Nanobody CDR changes against an HxlR-type HTH domain from Candidatus Bathyarchaeota archaeon

The site poses a mixed chemical problem. Its helices present several glutamates among asparagine and glutamine side chains, while a loop and a strand beside them offer a lysine, a proline and isoleucines. A binder has to answer negative charge, satisfy polar groups and cover a small greasy patch, all from one set of loops. The target is an HTH hxlR-type domain-containing protein from Candidatus Bathyarchaeota archaeon, and the binder is a 119-residue nanobody. Every structure here, and every gain, loss or null result, is a computed estimate and not a measurement. Residues are numbered sequentially along each chain.

Target sequence: MLTKKEKSRNIGIFGKSFVIEILEAVSEKPRRFVDLKEHCPNDKTRTDRLRSLKKNGLLKSIIIEVKGQSFIHYAITEKGEKALNLLQQLEAMTQT

Starting nanobody: QVQLVESGGGLVQAGGSLRLSCTASGRTSSISNMAWFRQAPGKEREFLATVIIRDGSTYYMDSVKGRFTISRDKGKNTVYLQMDSLKPEDTAVYYCTARGKGRGGQRYWGQGTQVTVSS

In the starting model, binder CDR3 does most of the work. R99 and R107 both form salt bridges with target E81, and the backbone of G100, G102, G104 and Q106 hydrogen-bonds to Q88. In CDR1, S32 and N33 meet E28; in CDR2, I52 packs on E28 and Y59 covers K29, P30 and I64.

The first candidate combines S32G+I52V+K101R+G105L. In the starting design, S32 hydrogen-bonds to E28, I52 packs on E28, K101 lies against E24, and the G105 backbone hydrogen-bonds to Q89. Per the model, S32G+I52V+K101R+G105L probably lowers affinity for the target by a wide margin. No defined binding arrangement is predicted, so new contacts cannot be read. Leucine's bulk in place of glycine is one possible cause, but the four changes are not separated. The working design remains the starting one.

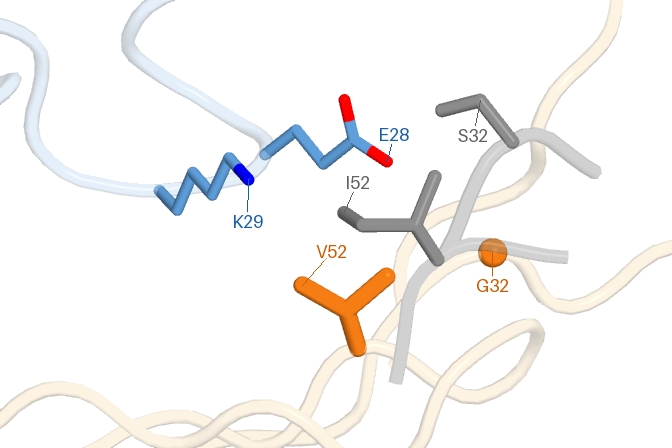
Close-up of I52V and S32G with target residues E28 and K29; old side chains are gray, new ones orange and the target's residues blue. In every panel, a dashed line is a polar contact in that particular model; the description keeps to bonds found in a majority of the models.

The next candidate is I53W+D55N+Q106V+R107K. I53 and D55 have no steady contact with the target; Q106 packs on N85, and R107 bonds to E81 and the backbone of S27. I53W+D55N+Q106V+R107K appears to impair predicted binding to the target. The binder shifts to a different pose, where K107 reaches the backbone of A92 and T94 and packs on T96, N55 hydrogen-bonds to N85, and W53 and V106 hold nothing steadily. K107 keeps its positive charge but no longer pairs with E81, which may contribute to the loss. The working design is unchanged.

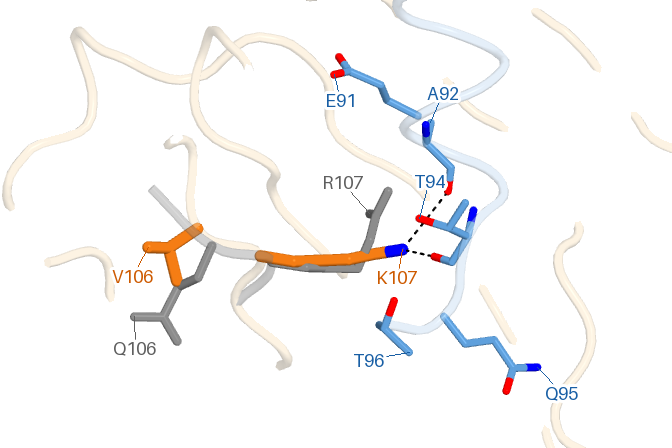
Close-up of R107K and Q106V, with the old binder laid onto the new pose, near target residues E91, A92, T94, Q95 and T96.

Y59F+G100A+Q106G follows. Y59 packs on K29, P30 and I64, the G100 backbone hydrogen-bonds to Q88, and Q106 adds packing on N85 to its own backbone bond with Q88. The predicted outcome of Y59F+G100A+Q106G is a gain in binding to the target. F59 keeps all three of tyrosine's contacts, so the hydroxyl seems dispensable there. A100 only grazes Q88, and G106 keeps its backbone bond but not the packing. Elsewhere R54 gains a salt bridge with E28, while S32 lets go of that residue. The gain belongs to the group, and all three changes enter the working design.

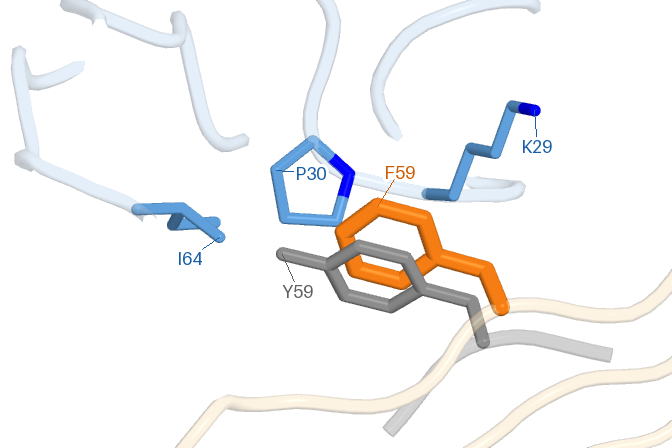
Close-up of Y59F with target residues K29, P30 and I64.

T50Y+R99Q+G106N is built on that design. T50 lies lightly against E28 and K29; R99 pairs with E81, packs on L84 and hydrogen-bonds to S27, N85 and Q88; G106 offers its backbone to Q88. With T50Y+R99Q+G106N installed, the nanobody is predicted to prove a far inferior binder. The model finds no reliable placement for it. Glutamine is uncharged and cannot replace arginine's salt bridge with E81, a likely part of the problem, though the other two changes may share it. None is kept.

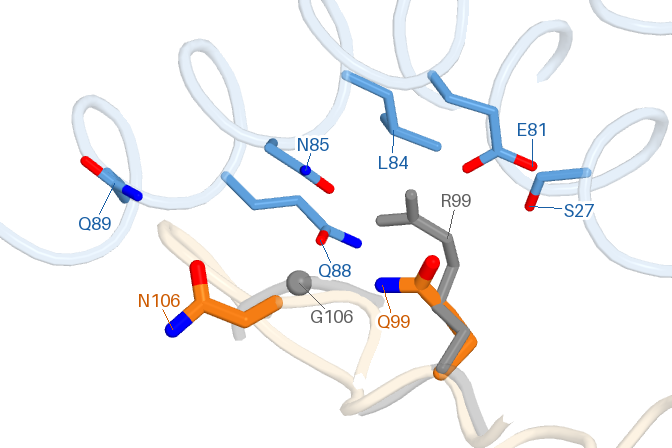
Close-up of R99Q and G106N, with the variant laid onto the earlier design's pose, near target residues S27, E81, L84, N85, Q88 and Q89.

T50H+R54Y+K101H changes two CDR2 positions and one in CDR3. T50 again makes only light contact with E28 and K29, R54 forms salt bridges with E28 and E38 while sitting near the like charge of R31, and K101 brushes E24 and Q88. If T50H+R54Y+K101H is made, the nanobody is expected to bind the target much worse. The predicted pose dissolves into uncertainty. Tyrosine gives up the charge that R54 directs at two glutamates, which may matter, but the changes cannot be ranked. The working design stands.

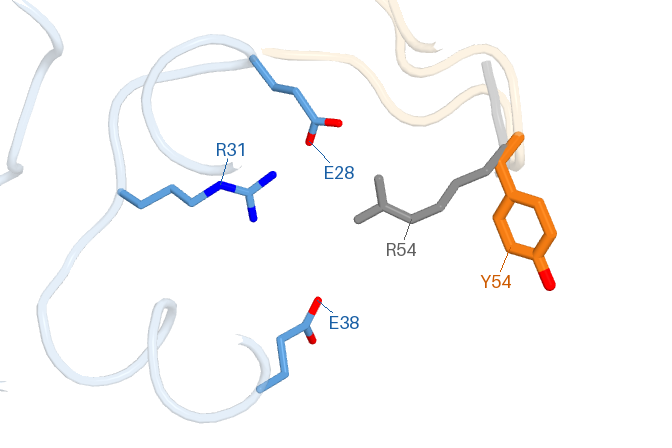
Close-up of R54Y, with the variant laid onto the earlier design's pose, near target residues E28, R31 and E38.

F59M+R99D+G106K acts on the greasy patch, the E81 salt bridge and the backbone bond to Q88, the respective partners of F59, R99 and G106. On the matter of F59M+R99D+G106K, predicted binding suffers heavily. Again no trustworthy pose emerges. Aspartate would set a negative charge where arginine met E81, so repulsion is a reasonable suspect, without clearing the other two changes. All three are dropped.

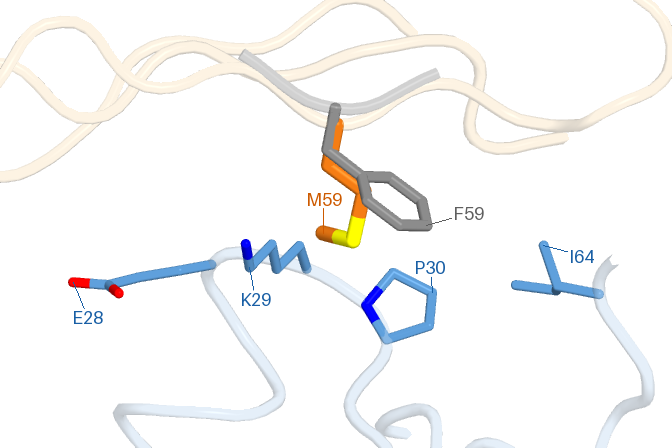
Close-up of F59M, with the variant laid onto the earlier design's pose, near target residues E28, K29, P30 and I64.

The candidate T50R+R99K+G102A+R107K replaces both CDR3 arginines that pair with E81. T50 touches E28 and K29 lightly, and G102 does the same with A92. Per the model, T50R+R99K+G102A+R107K probably lowers affinity for the target, and by a large amount. The complex has no settled geometry to inspect. Both lysines retain positive charge, so charge alone does not explain the result; arginine's larger polar group, able to hydrogen-bond to several partners, may be needed. The group hides each change's share, and the working design is retained.

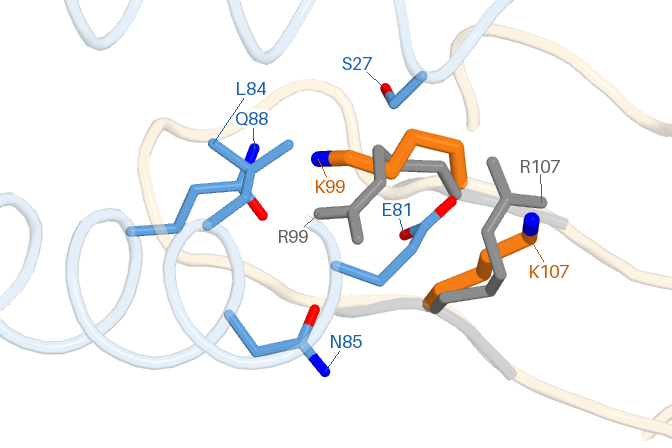
Close-up of R99K and R107K, with the variant laid onto the earlier design's pose, near target residues S27, E81, L84, N85 and Q88.

G105N is tested alone. In the working design, G105 makes only slight contact with Q88. G105N appears to have no real effect on predicted binding to the target. The backbone of N105 now hydrogen-bonds to Q89, and F59 also packs on H73. The asparagine side chain itself gains no listed contact, which may be why little changes. Glycine stays in the working design.

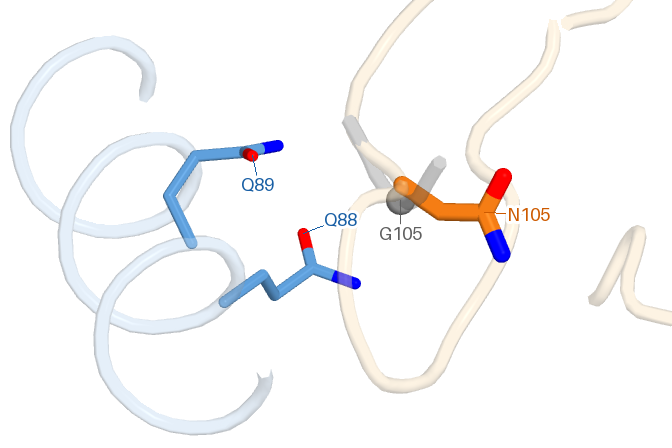
Close-up of G105N with target residues Q88 and Q89.

R103P is another single change. R103, at this stage, only skims A92 and Q95. The predicted outcome of R103P is a gain in binding to the target. P103 packs on E91, A92 and Q95, while S32 recovers its hydrogen bond to E28, the A100 backbone bonds to Q88, and K101 packs on E24. R54 loses its salt bridge with E28. A compact, uncharged side chain may suit the surface around A92 better than a long charged one. R103P joins the working design.

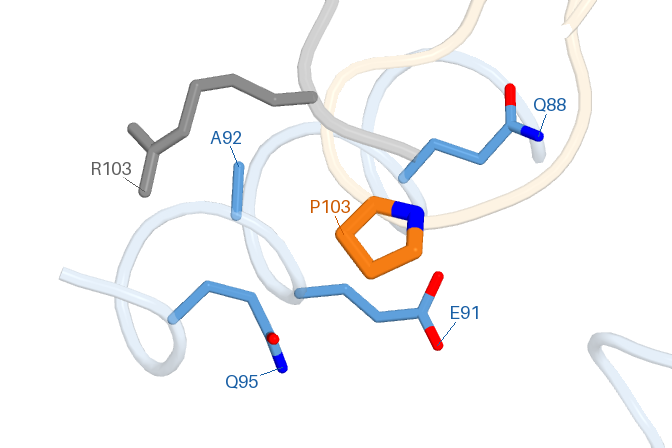
Close-up of R103P, with the old binder laid onto the new pose, near target residues Q88, E91, A92 and Q95.

F59L+G102N+G104H comes next. F59 covers K29, P30 and I64, the G102 backbone hydrogen-bonds to E24, and G104 shares a backbone-to-backbone bond with Q88. With F59L+G102N+G104H installed, the nanobody is predicted to prove an inferior binder. L59 holds the same three residues, and N102 packs on Q88 and hydrogen-bonds to E91, but H104 has no steady contact and K101 loses its salt bridge with E28. The missing backbone bond at 104 may weigh against the group, though no change is isolated. The working design does not move.

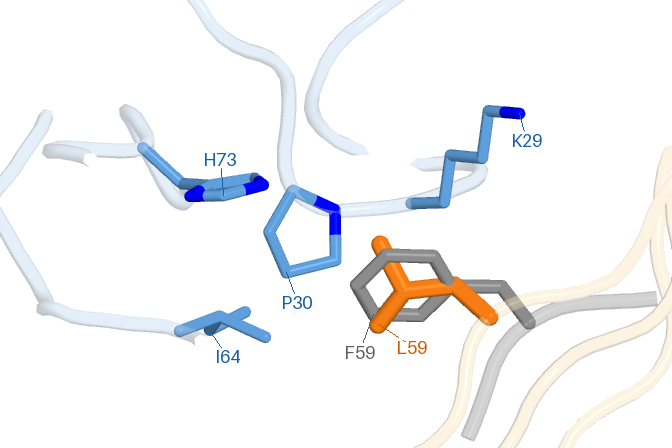
Close-up of F59L with target residues K29, P30, I64 and H73.

T50H now stands alone, replacing a threonine that lies lightly against E28 and K29. If T50H is made, the nanobody is expected to bind the target far worse. The model cannot place it with confidence. Histidine is larger than threonine, and the space beside E28 and K29 may not admit it. Threonine remains in the working design.

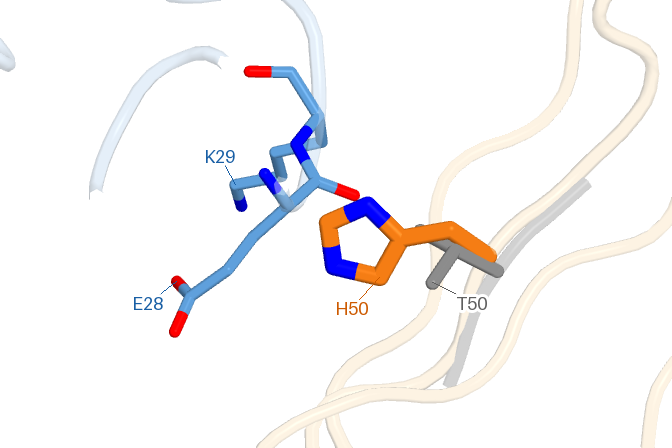
Close-up of T50H, with the variant laid onto the earlier design's pose, near target residues E28 and K29.

I52L+R54K+K101S+G106Y spans CDR2 and CDR3. I52 packs on E28, R54 barely reaches E38, K101 packs on E24 and pairs with E28, and the G106 backbone bonds to Q88. On the matter of I52L+R54K+K101S+G106Y, predicted binding improves. L52 still packs on E28, K54 touches nothing steadily, and S101 gives up lysine's salt bridge. Y106 keeps the backbone bond and packs on N85, and its added surface may help, but the gain is shared by four changes. All four are carried forward.

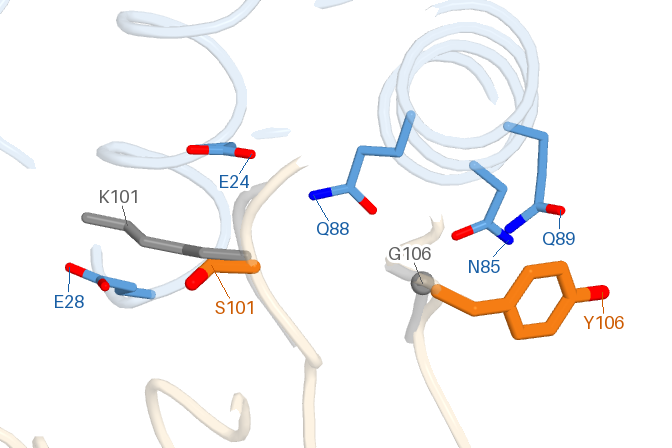
Close-up of G106Y and K101S with target residues E24, E28, N85, Q88 and Q89.

R99G removes a side chain that bonds to S27, N85, Q88 and the backbone of E81, forms a salt bridge with E81 and packs on L84. Per the model, R99G probably lowers affinity for the target. G99 has no steady contact, and the backbone bonds from Y106 to Q88 and from R107 to N85 also vanish. Losing the positive charge beside E81 is a likely reason. The arginine is kept.

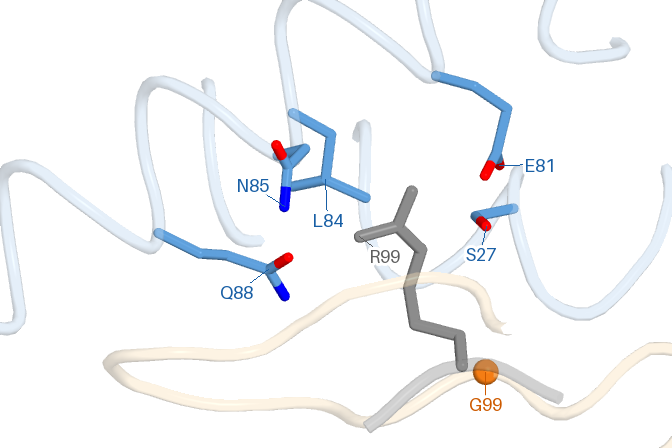
Close-up of R99G with target residues S27, E81, L84, N85 and Q88.

F59E+P103Y+G105N alters the aromatic over K29, P30 and I64, the proline against E91, A92 and Q95, and the glycine whose backbone bonds to Q89. F59E+P103Y+G105N appears to impair predicted binding to the target severely. No dependable pose remains. Glutamate is a poor match in polarity for P30 and I64, a plausible factor. G105N alone was neutral in an earlier background, but that does not settle its role here. The working design is unaltered.

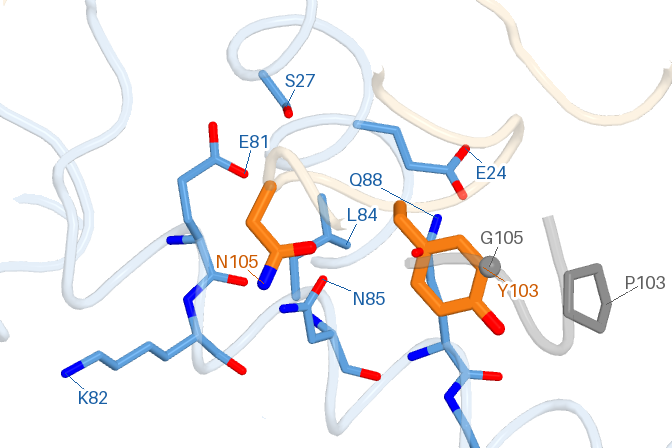
Close-up of P103Y and G105N, with the variant laid onto the earlier design's pose, near target residues E24, S27, E81, K82, L84, N85, Q88 and Q89.

S32A trims the CDR1 serine that hydrogen-bonds to E28. The predicted outcome of S32A is no real change in binding to the target. A32 packs on E28 instead, and the N33 side chain gains a hydrogen bond to that residue's backbone, which may offset the lost one. Serine stays.

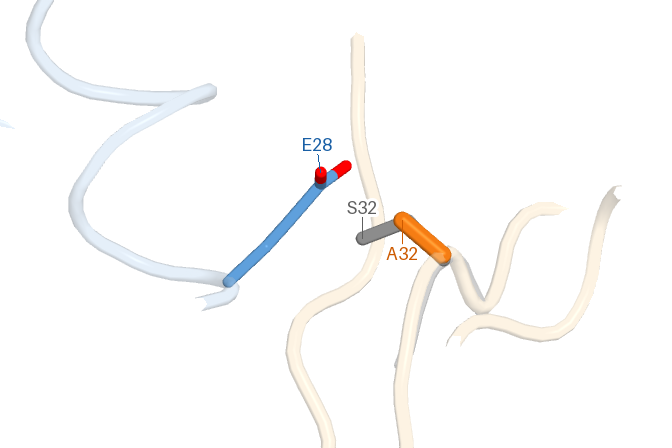
Close-up of S32A with target residue E28.

F59N+S101L+G104S+G105A again touches the greasy patch, along with three CDR3 positions: S101 grazes E24 and Q88, G104 bonds through its backbone to Q88 and Q89, and G105 does so to Q89. With F59N+S101L+G104S+G105A installed, the nanobody is predicted to prove a much inferior binder. Its pose is unresolved. Asparagine is polar and smaller than phenylalanine, so it may cover P30 and I64 poorly; the rest cannot be apportioned. Nothing is adopted.

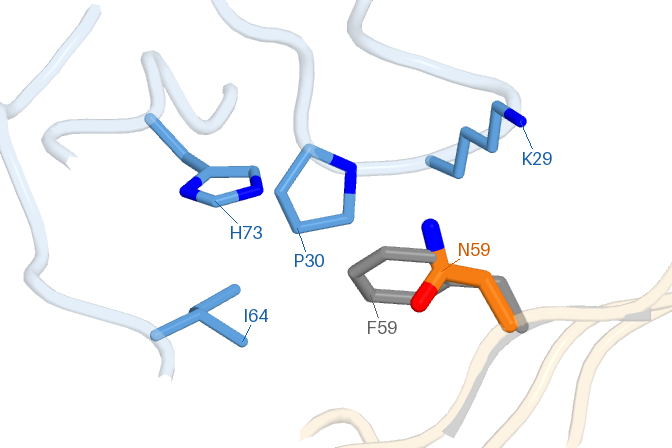
Close-up of F59N, with the variant laid onto the earlier design's pose, near target residues K29, P30, I64 and H73.

F59L+G105L+R107L places leucine at three positions. F59 packs on K29, P30 and I64, the G105 backbone bonds to Q89, and R107 pairs with E81 and hydrogen-bonds to S27. If F59L+G105L+R107L is made, the nanobody is expected to bind the target far worse. No clear interface is predicted. L107 cannot form the salt bridge with E81, a probable contributor among three untested singly here. The working design is left as it was.

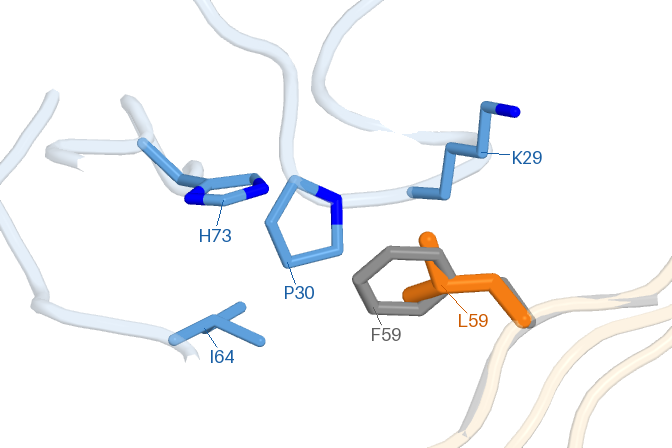
Close-up of F59L, with the variant laid onto the earlier design's pose, near target residues K29, P30, I64 and H73.

The best design overall is therefore the one that combines Y59F, G100A and R103P with I52L, R54K, K101S and Q106Y. It is predicted to bind far better than the starting nanobody, with a confidently modelled interface.

Final nanobody: QVQLVESGGGLVQAGGSLRLSCTASGRTSSISNMAWFRQAPGKEREFLATVLIKDGSTFYMDSVKGRFTISRDKGKNTVYLQMDSLKPEDTAVYYCTARASGPGGYRYWGQGTQVTVSS

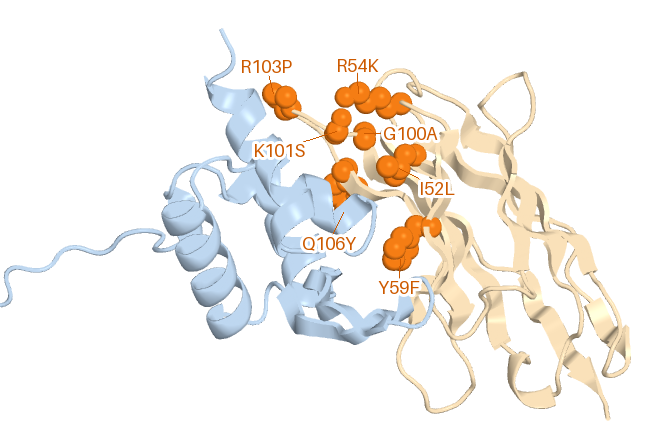
The whole final complex, with the target pale blue, the binder pale orange, and side chains that differ from the start shown as orange spheres.

The predictions favor a binder that meets this target's E81 with arginine. At 99, glycine alone costs binding, and glutamine, aspartate and lysine all fall in losing groups. Arginine is also the safer choice at 107, where lysine and leucine appear only in losing groups. Position 50 wants a small side chain: histidine alone is very damaging, and tyrosine and arginine fare badly in company. Position 59 favors an aromatic over K29, P30 and I64; leucine, methionine, glutamate and asparagine there all belong to losing groups, although leucine can keep the contacts. Proline at 103 is supported by a single change. Tyrosine at 106 and leucine at 52 are favored only as parts of a winning group. Glycines at 102, 104 and 105 are best left alone, since replacements mostly accompany losses, though asparagine at 105 is neutral by itself in one background. Position 32 tolerates serine or alanine beside E28. The main things to avoid are losing positive charge near E81, adding bulk at 50, and putting polar side chains over the greasy patch.